# Nanobody variants at the TnpV interface

Target, TnpV protein from Bacillota: MELNFIKCGDYYVPDIKLKETNIRLGKWGRMRKEYLRLAQPITFSEMVLSETLYEHCAEIEETAKKRLEIIIPQLAKAYGVTEQLKAENQIEWVRQMNACVAQAEETIKGELIYC

Starting nanobody, numbered sequentially: EVQLVESGGGLVQPGGSLRLSCAASGRTFDINSMAWYRQAPGKGRELVAGIIVYGSTNYADSVKGRFTISRDNAKNTLYLQMNSLRPEDTAVYYCAASTREDSTRLYFPEEDFDYWGQGTLVTVSS

The two are predicted to dock like this:
């Protein structure tokens, strides 16, 4: 087995752990991991050394998805994006729903990812 | 990589019901949308229903009110509940998944889907 090391703050960590973490995360968990790596390198290094990085990023991933499931319907209701609109103008309904998804994703970035 | 396996197809009378399942495995955390497509003999493949990772859905007009798409995230399984089946619903039904970050659009274009099952046949006939 060939071990590669990556510098994280003042420490070197085995590349195998970082690769395994990336394999098991979706886009939100990977986005959180990358933010920690670039913007909070001491925190990132501490989590790698204590073997808690994957658990943290996985919790962020699941929390983001659960909140988006709640926020998107709330935004749709608030903006009048209804089944009636879908029946009357499907193209406009799709456009407005996609805007709700984009706005909800920006909220999640501020609340969970870049903090 | 994502692997998709459909099941639940079969022969059913008009007015009957079937539930299709699609088990997903592999890198399922990367899936941003899933859909059911169908292809009748001699016709092109068409969208039946789609669902994005956040739970929002859209349906083809021909199945709206009769079919329900859902996903059990704990089991990584996509479902299609088909009620009030008609002979024109006869087709091979395909499960599809997309890992594209921009595939959270509720239009579900076929070109977004890079992973496909082998299909399950649904025949609606007397």
């Amino acid at each position: 087995m060939e071990l590669n090391f990556i510098k994280c703050g003042d420490y070197y960590v085995p590349d195998i752990k970082l690769k395994e973490t990336n394999i098991r995360l979706g886009k939100w968990g990977r986005m959180r991991k990358e933010y920690l790596r670039l913007a909070q390198p001491i925190t990132f290094s501490e989590m790698v050394l204590s073997e808690t990085l994957y658990e943290h990023c996985a919790e962020i991933e699941e929390t983001a998805k659960k909140r988006l499931e709640i926020i998107i319907p709330q935004l749709a209701k608030a903006y009048g994006v209804t089944e009636q609109l879908k029946a009357e103008n499907q193209i406009e309904w799709v456009r407005q729903m996609n805007a709700c998804v984009a706005q909800a994703e920006e909220t999640i970035k501020g609340e969970l990812i870049y903090c | 990589e994502v692997q998709l396996v459909e099941s639940g197809g079969g022969l059913v009378q008009p007015g009957g019901s079937l539930r299709l399942s699609c088990a997903a495995s592999g890198r399922t955390f990367d899936i941003n949308s899933m859909a059911w497509y169908r292809q009748a003999p001699g016709k092109g493949r068409e969208l039946v229903a789609g669902i994005i990772v956040y739970g929002s859905t859209n349906y083809a007009d021909s199945v709206k009110g009769r079919f329900t798409i859902s996903r059990d995230n704990a089991k990584n399984t996509l479902y299609l509940q088909m009620n009030s089946l008609r002979p024109e619903d006869t087709a091979v039904y395909y499960c599809a998944a997309s890992t594209r970050e921009d595939s959270t659009r509720l239009y579900f274009p076929e070109e977004d889907f890079d992973y496909w099952g082998q299909g399950t046949l649904v025949t609606v006939s007397s």

Nothing here is measured in an assay; all structures and effects on binding are a model's predictions.

## CDR2 and the target helices

Step 1 makes two CDR2 mutations, Y54M and N58V, and the variant ranks far lower than the starting design, which remains the reference. Binder Y54 lies against target L68, I72, V101 and E105 and hydrogen-bonds to W28 and E105. Binder N58 bonds to target K86 and touches W93. The variant cannot be placed reliably on the target. Losing the tyrosine's ring and hydroxyl is a plausible cause, but the two mutations are not separated.

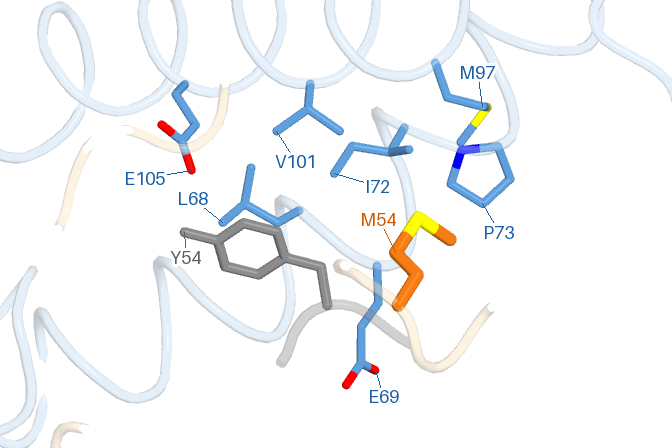
Y54M near target L68, I72, V101 and E105, with the old side chain gray, the new one orange and target residues blue. These views use one predicted model apiece and draw its polar contacts as dashes; some don't hold up in repeat predictions, and the text doesn't count them.

## CDR3 and CDR1

Step 2 introduces E101D in CDR3, and the predicted effect is positive. The glutamate only grazes target K27. The shorter aspartate rests against K27, makes a backbone hydrogen bond to it and forms a salt bridge with target R30, which suggests a better-seated loop. This variant becomes the reference.

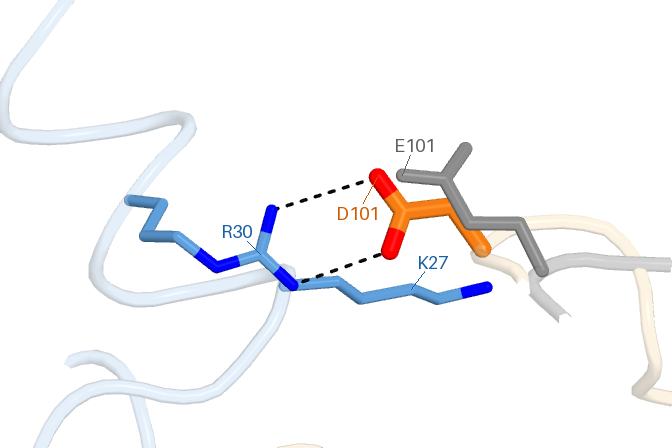
E101D beside target K27 and R30.

Step 3 pairs R27Y in CDR1 with R105F in CDR3 and scores below the reference, so neither is kept. Binder position 27 touches target I23 with either side chain. F105 meets target N98 more fully than the arginine does, but neighboring binder T104 loses its hydrogen bond to target E105, which may outweigh the added packing.

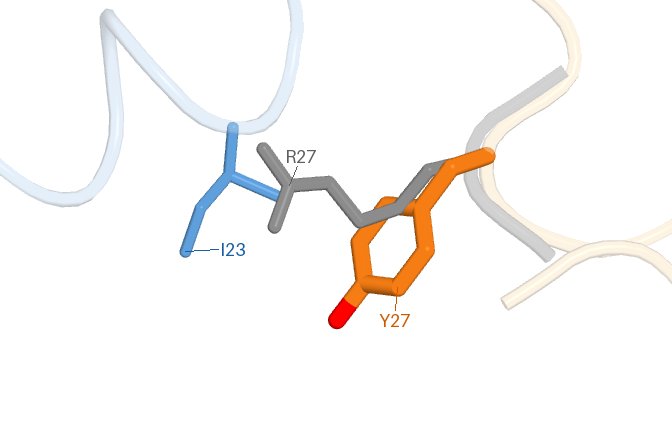
R27Y beside target I23.

Step 4 tests R27Y alone, and the ranking is essentially unchanged. The arginine's contact with target I23 gives way to no consistent contact, so it appears dispensable. This points to R105F, alone or in combination, as the liability in step 3. The reference keeps R27.

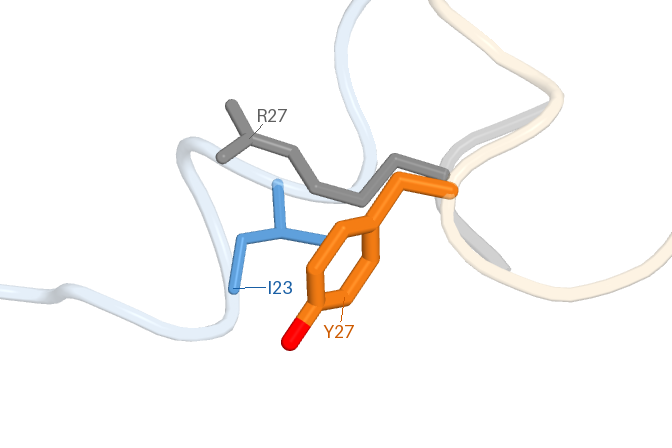
The R27Y mutation, shown with target I23.

## CDR1 and CDR2 near target K27 and W93

With N32Q in CDR1 and N58L in CDR2, step 5 ranks higher and becomes the reference. Binder N32 scarcely reaches target K27, whereas the longer glutamine lies against it and forms a hydrogen bond. Binder position 58 trades a hydrogen bond to target Q90 and contact with W93 for packing against Q90. Elsewhere, binder T57 gains hydrogen bonds to target K86 and binder R27 bonds to the backbone of target I23, while binder Y54 loses its bond to target W28. Neither mutation can be credited alone.

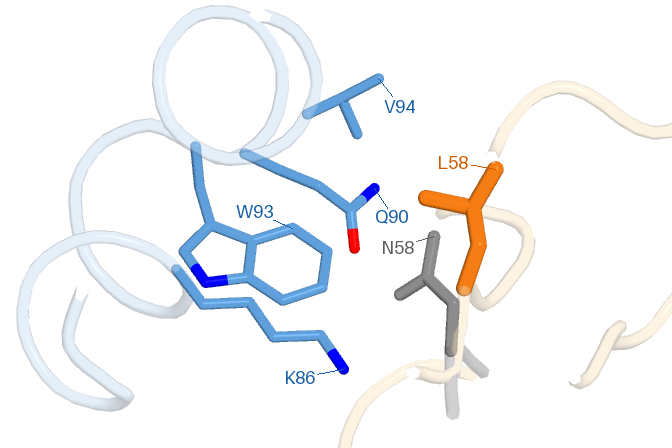
N58L among target K86, Q90, W93 and V94.

Step 6 places S56Y in CDR2, and the variant is predicted to bind better. Serine only brushes target W93 and M97, while tyrosine settles against both and reaches I72. Its large ring probably covers a hydrophobic patch that serine leaves open. Binder R105 also gains contact with target N98 and A102 and a salt bridge to E105. The mutation joins the reference.

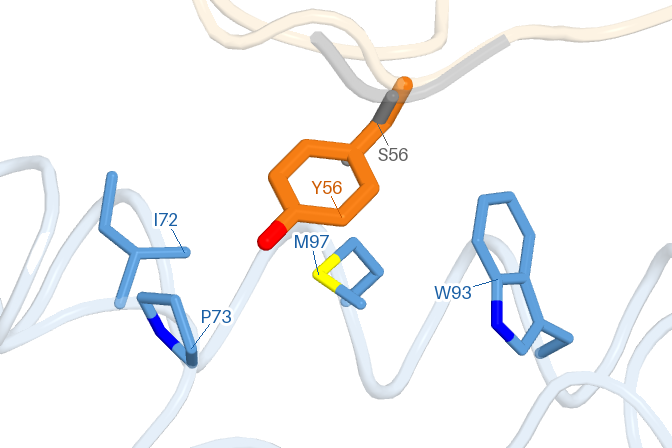
S56Y with target I72, P73, W93 and M97.

## CDR3 and CDR2 around target K27 and V101

In step 7, D101Q in CDR3 scores about level with the reference and is not adopted. Glutamine gives up the salt bridge to target R30 but keeps the packing and backbone hydrogen bond with K27, and binder F29 gains contact with target G26. A negative charge therefore seems unnecessary here.

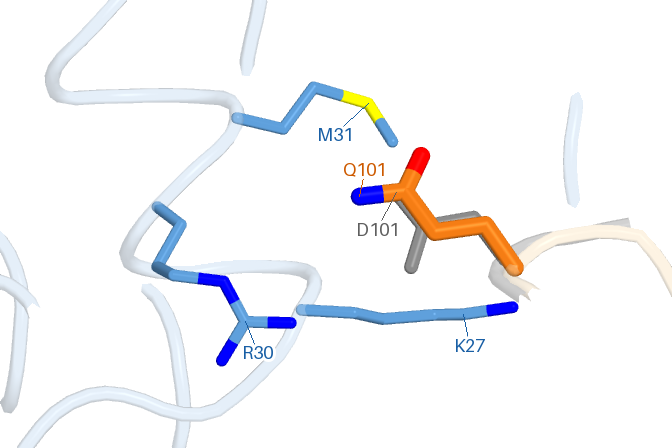
D101Q near target K27, R30 and M31.

Step 8 combines Y54R in CDR2 with D101N in CDR3, and the predicted effect is strongly negative. No dependable bound structure emerges, so the new contacts are unknown. Arginine would bring a charge to the nonpolar surface of target L68, I72 and V101, where the tyrosine sits. Since binder position 101 tolerates glutamine, Y54R is the likelier cause, though it is not isolated. Both mutations are dropped.

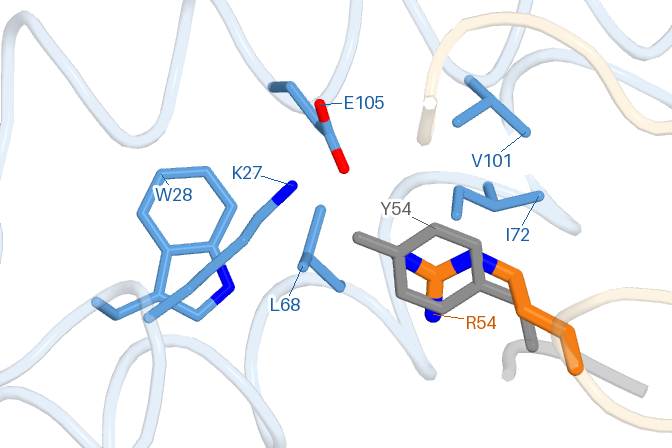
Y54R among target W28, L68, I72, V101 and E105.

Step 9, L106D in CDR3, leaves the design far less likely to bind, by the model. Leucine covers target W93, V94 and M97 and makes a backbone hydrogen bond to N98, while aspartate retains only a glancing contact with N98. Binder D101 also loses its bonds to target K27 and R30, and binder T104 its bond to target E105. A carboxylate is costly to bury against hydrophobic side chains and appears to unseat much of the loop. L106 stays.

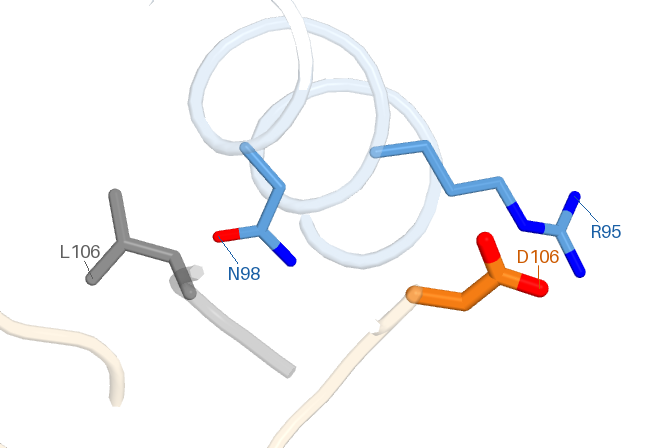
L106D near target R95 and N98, with the old binder superimposed on the new pose.

Step 10 introduces I52F in CDR2 and T104F in CDR3, and scores far below the reference. Binder position 52 loses its faint contact with target V101. F104 lies against target V101 and A102 but cannot make the threonine's hydrogen bond to E105. Target K27 also loses its packing with binder Q32 and its backbone bond with binder D101. The added bulk may shift the loops, and either ring could be responsible. Neither is retained.

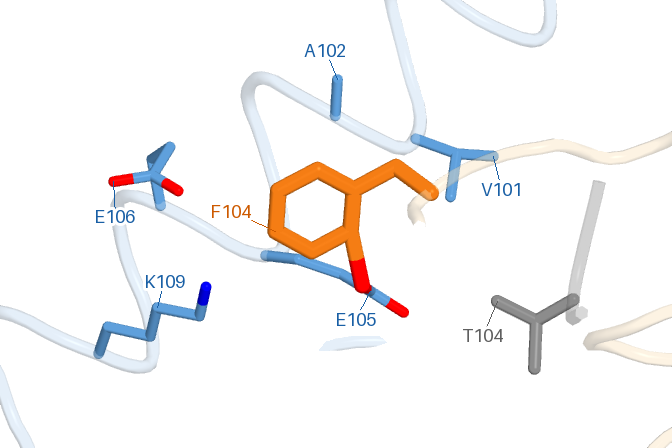
T104F near target V101, A102 and E105, with the old binder superimposed on the new pose.

## The CDR1 and CDR2 surface

Step 11 carries F29I in CDR1 and Y59F in CDR2 and ranks about the same, leaving the reference in place. Binder F29 touches target loop residues R24 and L25, whereas isoleucine touches G26 instead. Binder position 59 keeps its backbone hydrogen bond to target Q90, which may explain why the hydroxyl is not missed.

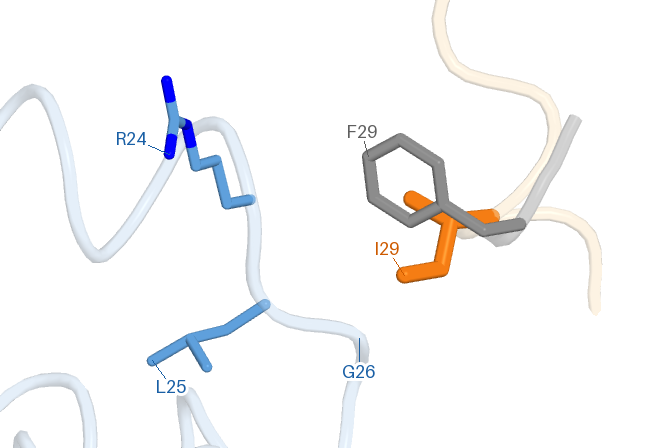
F29I beside target R24, L25 and G26.

Step 12 makes the CDR2 mutation I52L, and the variant is predicted to bind much worse. Locally, only a marginal contact with target V101 disappears, which hardly explains the result. Binder L58 gains packing with target W93 and V94, but binder Q32 loses contact with target K27 and binder T104 its bond to target E105. Both losses also occur in step 10, so the β-branched isoleucine may support the arrangement of the loops. I52 is kept.

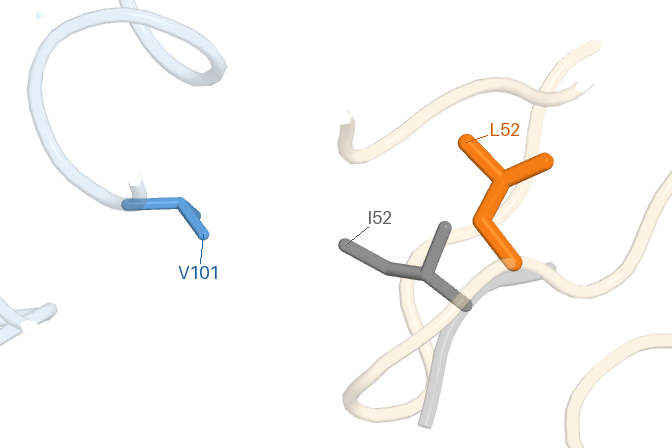
I52L beside target V101.

For step 13, F29T in CDR1 with Y56H in CDR2, the predicted effect is large and negative. Threonine only skims target L25 and G26, in place of the phenylalanine's packing against R24 and L25. Histidine keeps target M97 but loses I72 and W93. Binder L58 gains contact with target V94, while binder R105 loses target A102. The smaller, more polar ring at position 56 plausibly covers the hydrophobic patch less well, although F29T may contribute. The reference stands.

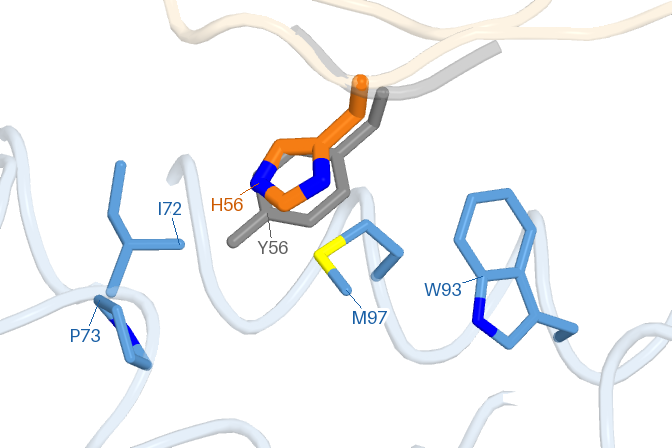
Y56H with target I72, P73, W93 and M97.

## Contacts with target K27 and K86

Step 14 restores the starting CDR3 residue through D101E, with no appreciable change in rank. Glutamate now makes the same contacts with target K27 and R30 as aspartate. Binder F29 adds contact with target G26, and binder R105 with target V101. Aspartate's advantage in step 2 thus seems to depend on the surrounding sequence. D101 remains in the reference.

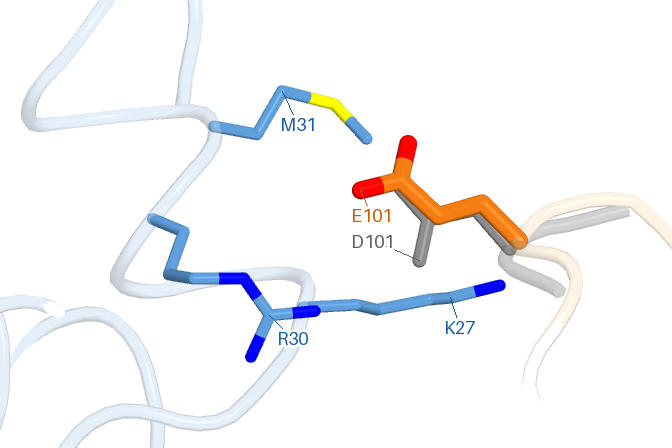
D101E near target K27, R30 and M31.

Step 15 puts T57E into CDR2 and ranks far lower. Threonine bonds to target K86 through both backbone and side chain. Glutamate keeps only the backbone bond and forms no salt bridge, despite its opposite charge. Binder L58 gains contact with target V94, but binder D30 loses its salt bridge to target R30 and binder Q32 its packing against target K27. The short hydroxyl side chain probably suits the local geometry better, and T57 is retained.

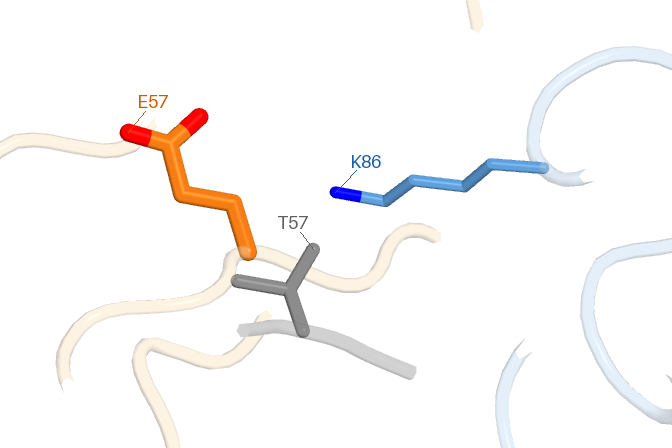
T57E beside target K86.

In step 16, D101Y in CDR3 has a roughly neutral predicted effect and is not carried forward. Tyrosine loses the salt bridge to target R30, adds contact with M31 and preserves the packing and backbone bond with K27. Binder F29 again reaches target G26. The K27 contacts are common to all the tolerated residues here and may matter more than side-chain identity.

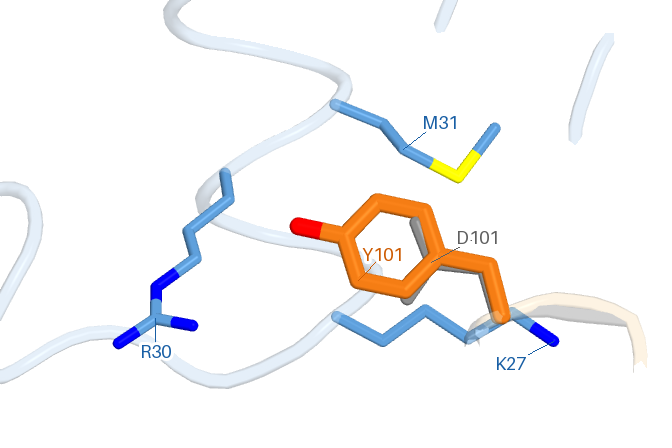
D101Y near target K27, R30 and M31.

## The whole interface

The best design is the reference from step 6, carrying N32Q, S56Y, N58L and E101D. It ranks far higher than the start, and its interface is predicted with confidence.

Final design: EVQLVESGGGLVQPGGSLRLSCAASGRTFDIQSMAWYRQAPGKGRELVAGIIVYGYTLYADSVKGRFTISRDNAKNTLYLQMNSLRPEDTAVYYCAASTRDDSTRLYFPEEDFDYWGQGTLVTVSS

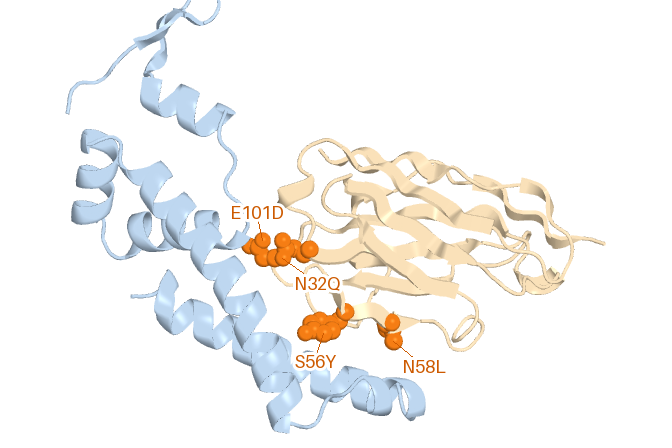
The final complex, with the target pale blue, the binder pale orange and side chains that differ from the start as orange spheres.

The predictions favor a binder that covers the hydrophobic surface of the TnpV helices with large aromatic or aliphatic side chains. Binder Y54 meets target L68, I72 and V101; binder Y56 meets target I72, W93 and M97; and binder L106 meets target W93, V94 and M97.

Around this surface, they favor well-placed polar groups: binder T57 at target K86, binder T104 and R105 at target E105, and the backbone bond from binder position 101 to target K27. Binder Q32 and L58 are favored as a pair. In the final background, position 101 accepts aspartate, glutamate, glutamine or tyrosine, and the binder also tolerates F29I with Y59F and, in an earlier background, R27Y.

The clearest mutations to avoid are L106D, T57E and even the conservative I52L. Replacing Y54, shrinking Y56 to histidine, or putting phenylalanine at 104 or 105 also looks unfavorable, although those predictions come only from paired mutations.